# Antibody design against an archaeal DUF5611 domain

## The site and the starting design

This site on an archaeal DUF5611 domain-containing protein asks a binder to handle several kinds of chemistry at once. Acidic and basic side chains sit close together on its strands, beside a loop rich in proline and lysine and a few hydrophobic groups. An antibody that covers such a surface has to replace the water around its polar groups with suitable partners.

Target sequence: MREYRIKKGHNQDISALIENHFGTKGDIFKGINFEVEGIGKVDMKQEKNFLIVDIEPPKKVYSDPNLIKKWNEFLFEATGMTSKERKKEFGKIKK

Starting antibody Fv: VH: QVQLVQSGAEVKKPGASVKVSCKAFGYTFLAFHIHWVRQAPGQGLEWVGWINPYKGKTNYAQKFQGRVTMTRDTSISTAYMELSRLRSDDTAVYYCARKEILLYFLDIWGQGTMVTVSS VL: DIQMTQSPSSVSASVGDRVTIACRASESVRDYLNWYQQRPGKAPQLLIYAASTLHSGVPSRFSGSGSGTDFTLTINSLQPEDFATYYCQQAYGLPWTFGGGTKLEIK

Co-folded model of the target and the binder:
């Protein structure tokens, strides 16, 4: 599970982004569960200014060579944080 | 610095169980999966399984199914591997290692825990 | 299970030499192939992932190539610290499996 910080002032309708990117309807504040071929089973929920994501990987890996790029584009749109900024956040000790 | 620190060496008799600990430092414990890999003396590497520390979900190699249990204590950022009904061919160094979620490699390894099974 | 075969099992070389190590999978693993270095008495360390991508901090004298079933690790201009055992590992499917290792010894 990862807690992606949503950049201050970045106000996106993440429920709508999920529907647009992955075709799944739902309320991100209640949590949305969906499957993405090649990523696995995704559990996603917004709590305040954090997007909480947990992924169960598949036993065999994906067929789409651009999948990680597409995933990082979604996370940038949802949070306003670049891939580099997000990696830096997970390198910190969590209290 | 990012590191995994494992419990000390263990000597066990056949039929006993062993529980190895793996404590995470310098990174968000819940943000990565933990894999376990073993190495018999003078031998290659063998994958044992993984745990998702957030949900506690596990996946074990078929060879270990029914004898291995992987758990964690999220309050102390620690993963555990327990191996039961030990036999002499379970003598190995047991490593824990960290996996990225969408990248399929093990980037940080613990120092290893020697488990010796002897009559 | 996907079987990984490494060759040679050992190689003797001198500082400054170029060494290649082969790894073959029993079925296609696409580019989900990693290389690890293990120095005596130490844990393995990641060198290369996705067949050819250098892990952060790995010297550029290391390179990986291949896809599908046939892979190669190349070490250009060997340094004293490169004398270790090298393992390939497929991450295409569970269980993850390792090659038998290649021990690189000083000549």
């Amino acid at each position: 599970m990862r807690e992606y910080r949503i950049k201050k002032g970045h106000n996106q309708d993440i429920s709508a982004l999920i529907e647009n990117h992955f075709g799944t309807k739902g309320d991100i504040f209640k949590g949305i569960n969906f499957e993405v071929e090649g990523i696995g089973k995704v559990d996603m929920k917004q709590e305040k200014n954090f997007l909480i994501v947990d992924i169960e990987p598949p036993k065999k890996v994906y067929s789409d060579p651009n999948l990680i790029k597409k995933w990082n584009e979604f996370l940038f749109e949802a949070t306003g944080m670049t891939s580099k900024e997000r990696k830096k956040e997970f390198g910190k000790i969590k209290k | 610095q990012v590191q995994l620190v494992q419990s000390g060496a263990e000597v066990k008799k056949p039929g006993a169980s062993v529980k190895v600990s793996c404590k995470a430092f310098g990174y968000t414990f819940l943000a990565f999966h933990i894999h376990w890999v073993r190495q018999a003396p003078g031998q290659g590497l063998e994958w044992v399984g993984w745990i998702n520390p957030y949900k506690g979900k596990t996946n074990y190699a078929q060879k270990f199914q029914g004898r291995v249990t992987m758990t964690r204590d999220t309050s102390i950022s620690t993963a555990y591997m327990e191996l039961s009904r030990l036999r002499s061919d379970d003598t190995a160094v047991y490593y824990c290692a960290r996996k990225e979620i969408l990248l399929y490699f093990l980037d940080i390894w613990g120092q290893g825990t020697m488990v010796t099974v002897s009559s | 299970d996907i079987q990984m075969t490494q060759s040679p099992s050992s190689v003797s070389a001198s500082v400054g030499d170029r060494v290649t190590i082969a790894c073959r999978a029993s079925e296609s693993v696409r580019d989900y192939l990693n290389w690890y270095q293990q120095r005596p008495g130490k844990a393995p360390q990641l060198l290369i992932y996705a067949a050819s991508t250098l892990h952060s901090g790995v010297p550029s004298r290391f390179s990986g190539s291949g896809s599908g079933t046939d892979f190669t690790l190349t070490i250009n201009s060997l340094q004293p610290e490169d004398f270790a055992t090298y393992y390939c590992q497929q991450a295409y499917g569970l269980p993850w499996t390792f090659g038998g290792g290649t021990k690189l010894e000083i000549k």

Nothing here was measured in a laboratory: the structures are computed, and each effect is judged from a model's assessment of the interface. Numbering is sequential along each chain. Binder residues carry VH or VL, and residues without a chain label belong to the target. Each variant is compared with the parent, meaning the best design up to that point.

## The heavy-chain loops

The first variant combines VH N52V with VH I101R. In the parent, VH N52 in CDR-H2 hydrogen-bonds to D54, and VH I101 in CDR-H3 rests against R2 and I55. Predicted affinity decreases sharply, and the model cannot place the antibody with confidence. Valine cannot supply the hydrogen bond, and arginine would bring a positive charge next to R2. Either could be responsible, and neither is kept.

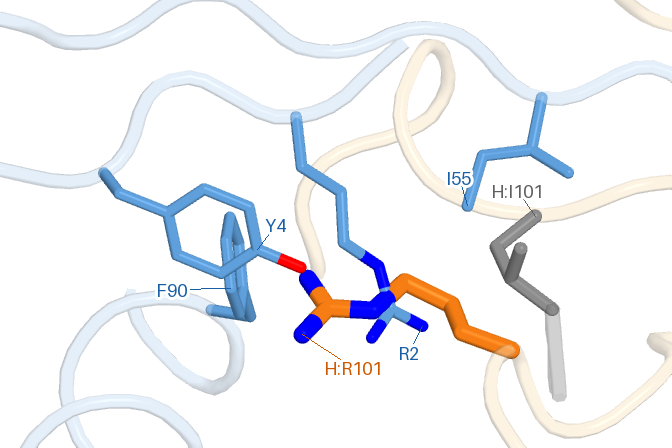
VH I101R is laid onto the parent's pose near R2, Y4, I55 and F90, with the old side chain in gray, the new one in orange and target residues in blue. Dashes in these pictures mark polar contacts in a single prediction; the text counts only contacts that most of the models share.

VH L103I alters a CDR-H3 leucine that has no consistent contact with the target. Predicted binding is essentially unchanged, so the leucine stays. Isoleucine finds no regular partner either, which probably explains why moving the branch point matters so little.

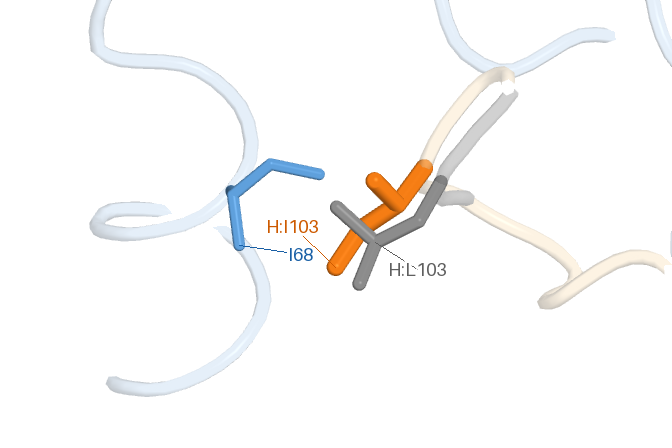
VH L103I is shown with target I68.

Nearby, VH E100D shortens the acidic side chain that forms a salt bridge with R2. By the model, this variant is less likely to bind, and it is set aside. No reliable pose emerges. Because the charge is preserved, the likely issue is reach: aspartate is one methylene shorter and may not meet the arginine at a good distance and angle.

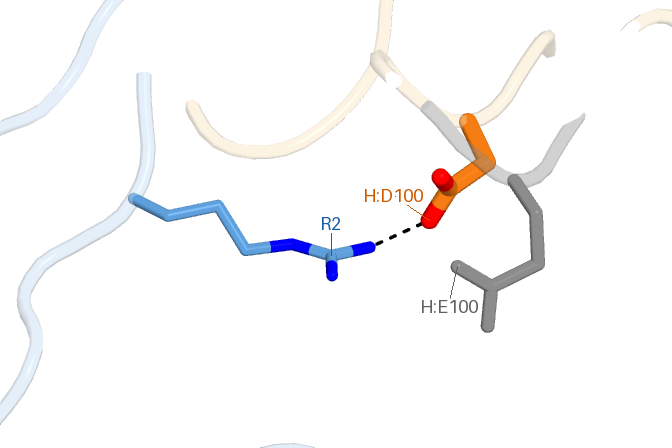
VH E100D is shown with target R2.

VH Y104R replaces a CDR-H3 tyrosine that lies against V61 in the target loop. The change is predicted to weaken binding greatly, and the tyrosine is retained. The variant's placement is too uncertain for its contacts to be read. A flexible cation is plausibly a poor substitute for a broad ring over valine, especially beside a loop that already carries K59 and K60.

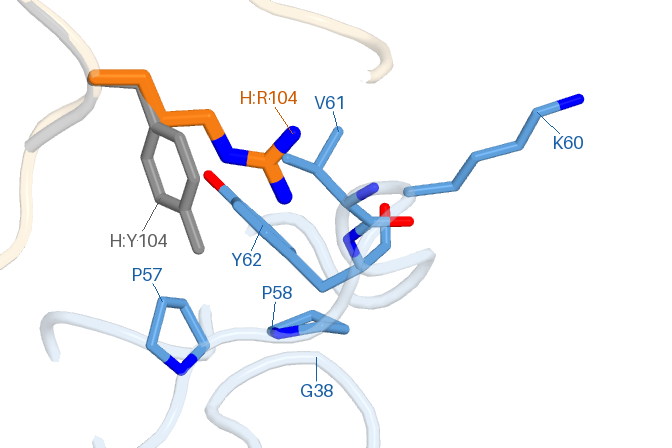
VH Y104R is superimposed on the parent's pose near P57, P58, K60, V61 and Y62.

VH K55Y comes together with VL R30Q. VH K55 forms salt bridges with both D43 and D54 and also leans on D54, whereas VL R30 only grazes Y62 and S63. The pair makes binding much less likely in the model and is dropped. With no dependable pose, the cause has to be inferred. Loss of the lysine between two carboxylates is the more obvious suspect, although this variant does not separate the changes.

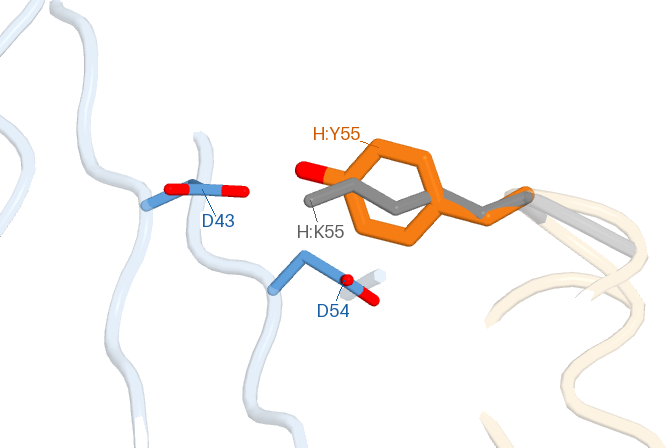
VH K55Y is laid onto the parent's pose beside D43 and D54.

## The target's K59–S63 loop and N-terminus

VL Y92H changes a CDR-L3 residue whose ring contacts K60 and V61 and whose backbone hydrogen-bonds to that of V61. Predicted affinity increases, and this variant becomes the parent. Histidine keeps the K60 contact and the backbone pairing, and it exchanges packing on V61 for an additional hydrogen bond to the V61 backbone. VL R30 also settles against Y62. A smaller, polar ring may suit the exposed main chain of this loop better.

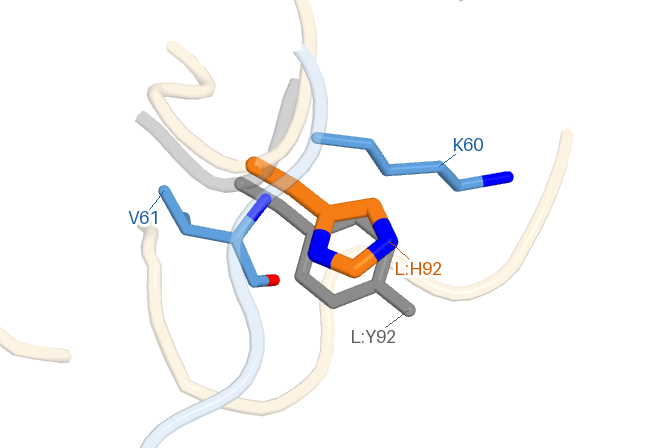
VL Y92H is shown with target K60 and V61.

At the target's N-terminus, VH A31V is paired with VH Y54L. VH A31 in CDR-H1 makes a backbone hydrogen bond to R2 and fits against R2 and F90, while VH Y54 in CDR-H2 covers M1 and D54. A large decrease in predicted affinity follows, so the parent stands. The model finds no convincing arrangement for the complex. Valine may crowd a space sized for a methyl group, or leucine may fail to replace the flat aromatic surface, and both effects could apply.

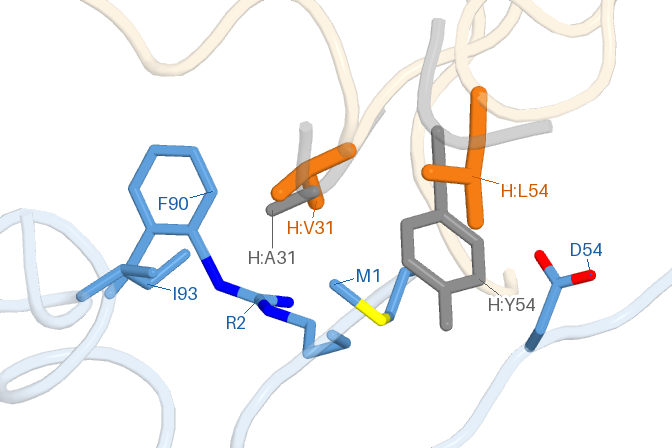
VH A31V and VH Y54L are shown with M1, R2, D54, F90 and I93.

VL R30L removes the CDR-L1 arginine that now rests on Y62. The variant is about as likely to bind as the parent, by the model, and is not carried forward. Leucine loses the Y62 packing and merely brushes V61, which suggests that this contact contributes little. That tolerance also points toward VH K55Y as the costly change in its earlier pairing, though glutamine at VL 30 is not tested alone.

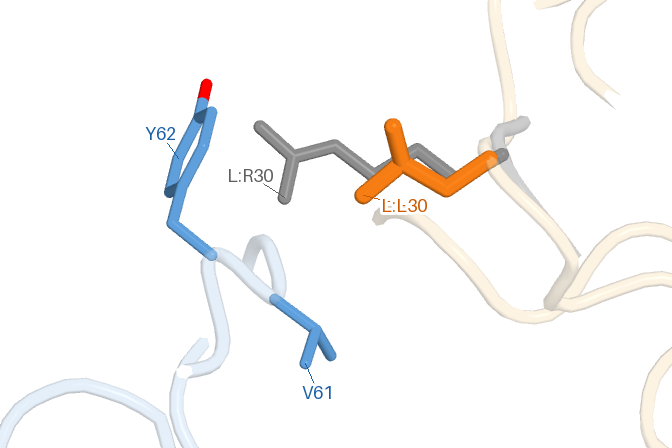
VL R30L is shown with target V61 and Y62.

The next variant joins VH K99F with VL G93L. VH K99 in CDR-H3 has no persistent target contact, and VL G93 in CDR-L3 only skims K59 and K60. Together the changes are predicted to strengthen binding, and both enter the parent. VL L93 now lies against K60, while VH F99 makes only glancing contact with P57. Elsewhere, VH I101 gains packing on P57 and VL E27 loses a salt bridge to K60. Leucine may help by covering the hydrocarbon part of the lysine, and phenylalanine may adjust CDR-H3, but neither can be credited alone.

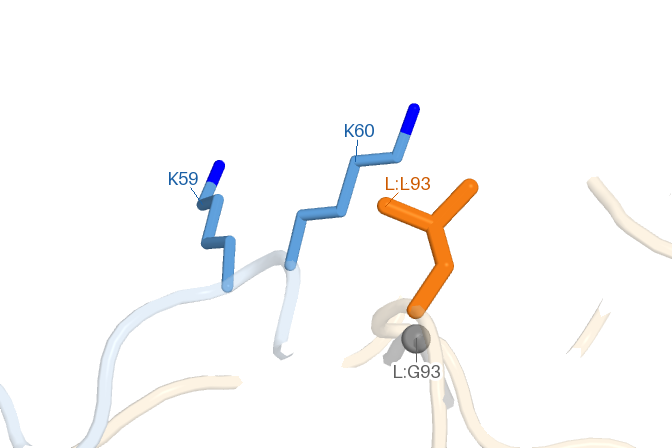
VL G93L is shown with target K59 and K60.

VL H92I returns to the histidine that touches K60 and hydrogen-bonds to the V61 backbone. Predicted affinity holds level, and histidine remains. Isoleucine preserves the backbone-to-backbone bond and contacts V61, giving up the K60 packing and the extra hydrogen bond. That extra bond therefore seems dispensable, and it is unlikely to be the whole reason histidine outperforms tyrosine.

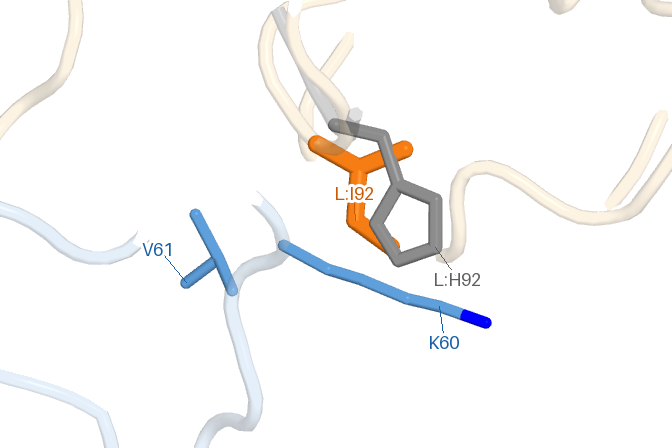
VL H92I is shown with target K60 and V61.

## The surface around I55, P57 and W71

VH H33Y enlarges a CDR-H1 ring that sits against P57. The model rates this variant more likely to bind, making it the new parent. Tyrosine keeps the proline contact and adds a hydrogen bond to the backbone of I55. VL L93 gains contact with K59, while VH L102 loses I39 and VH Y104 loses P57. The likely advantage is that tyrosine offers an aromatic face to the proline while extending a hydroxyl far enough to reach the strand's main chain.

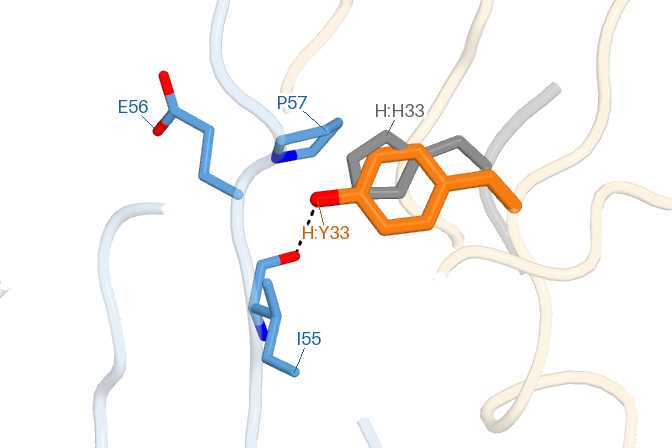
VH H33Y is shown with target I55, E56 and P57.

VH L102F puts a ring in place of the CDR-H3 leucine that touches W71 on a target helix. There is no appreciable shift in predicted affinity, and leucine is kept. Phenylalanine reaches I39 and I55 as well as W71. In addition, VH W50 meets E56 and VH Y104 regains P57, but VH K57 comes close to the like-charged K41. That repulsion might offset the added packing, although the contacts do not settle the matter.

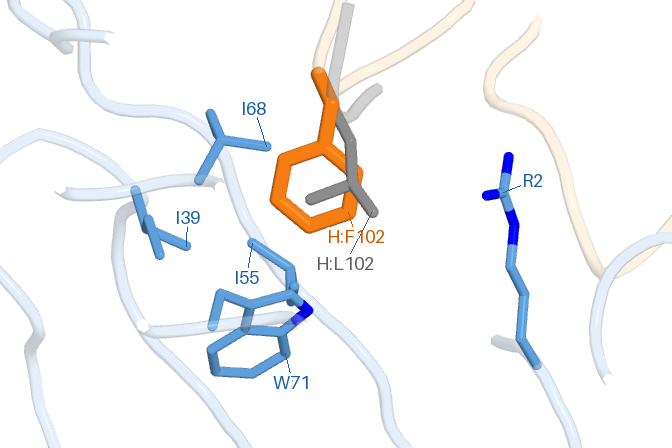
VH L102F is shown among R2, I39, I55, I68 and W71.

## Polar contacts at S63, R2 and D54

VL Y32F and VL H92M are made together. VL Y32 in CDR-L1 lies on V61 and hydrogen-bonds to S63, and VL H92 holds its contacts with K60 and the V61 backbone. Computed binding stays about the same, leaving the parent in place. Phenylalanine touches V61 and S63 without the hydrogen bond, and methionine retains only the backbone pairing with V61. Both side-chain hydrogen bonds go at no evident net cost, perhaps because water readily replaces them along this loop.

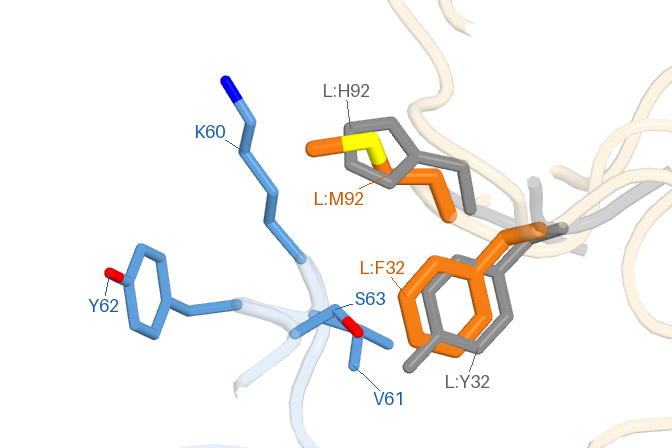
VL Y32F and VL H92M are shown with K60, V61, Y62 and S63.

VH E100R reverses the charge of the glutamate paired with R2. Predicted affinity falls steeply, and the change is rejected. The modelled arginine sits near R2, turning an attraction into a likely repulsion. VH K57 also approaches K41, and new packing of VH W50 on E56 and VH L102 on I39 does not compensate. Taken with the aspartate variant, this suggests that the position needs both the negative charge and the length of glutamate.

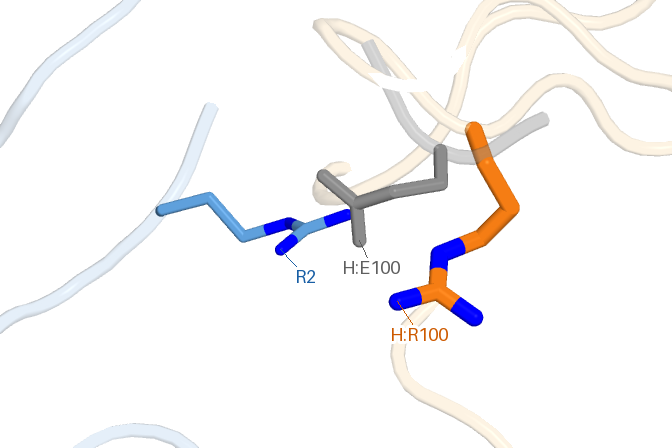
VH E100R is shown with target R2.

VH N52F exchanges the asparagine that hydrogen-bonds to D54 for a large nonpolar ring. By the model, the variant is far less likely to bind, so asparagine stays. No trustworthy pose is available. This single change shows that the position is sensitive in its own right. Phenylalanine and the earlier valine both lack a side-chain donor for D54, which could explain both outcomes, and the ring may also be too bulky.

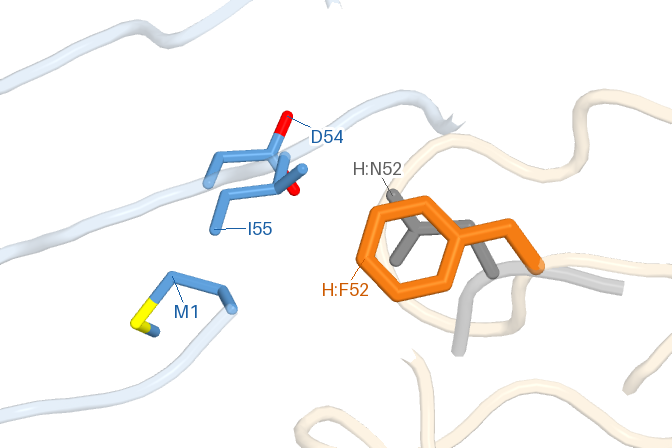
VH N52F is shown with target M1, D54 and I55.

## The whole interface

The best design overall carries VH H33Y, VH K99F, VL Y92H and VL G93L. Its predicted binding is much stronger than that of the starting antibody, and its interface is modelled with confidence.

Final sequence: VH: QVQLVQSGAEVKKPGASVKVSCKAFGYTFLAFYIHWVRQAPGQGLEWVGWINPYKGKTNYAQKFQGRVTMTRDTSISTAYMELSRLRSDDTAVYYCARFEILLYFLDIWGQGTMVTVSS VL: DIQMTQSPSSVSASVGDRVTIACRASESVRDYLNWYQQRPGKAPQLLIYAASTLHSGVPSRFSGSGSGTDFTLTINSLQPEDFATYYCQQAHLLPWTFGGGTKLEIK

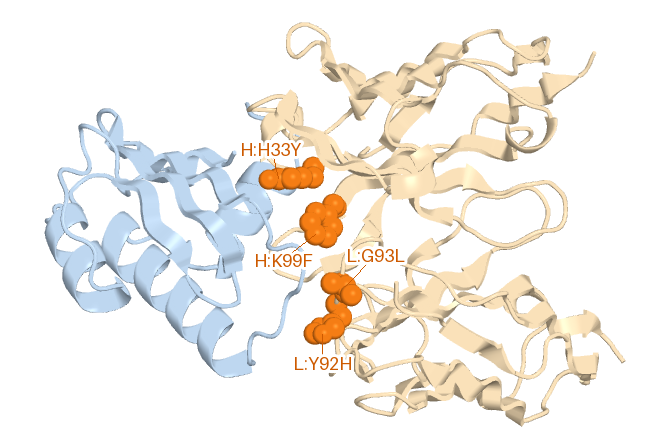
The whole final complex is shown with the target in pale blue, the binder in pale orange and the side chains that differ from the start as orange spheres.

On the target's strands, the predictions favor closely matched polar partners: glutamate at VH 100 for R2, asparagine at VH 52 for D54, and probably lysine at VH 55 for D43 and D54. They favor tyrosine at VH 33, where it spans P57 and the I55 backbone, and at VH 104 against V61. A small VH A31, an aromatic VH Y54 and a hydrophobic VH I101 also look worth preserving, though that evidence comes from paired changes.

Along the target loop, the favored design pairs the backbones of VL 92 and VL 94 with those of V61 and K59. Side chains have more freedom here. Histidine and isoleucine fare similarly at VL 92, as does methionine alongside VL Y32F, and leucine at VL 93 is favored in combination with phenylalanine at VH 99. VL 30, VH 102 and VH 103 tolerate the single substitutions tried, without predicted gain.

The predictions argue against placing positive charge beside R2 or at VH 104, shortening VH E100, and taking away the polar partners of D54.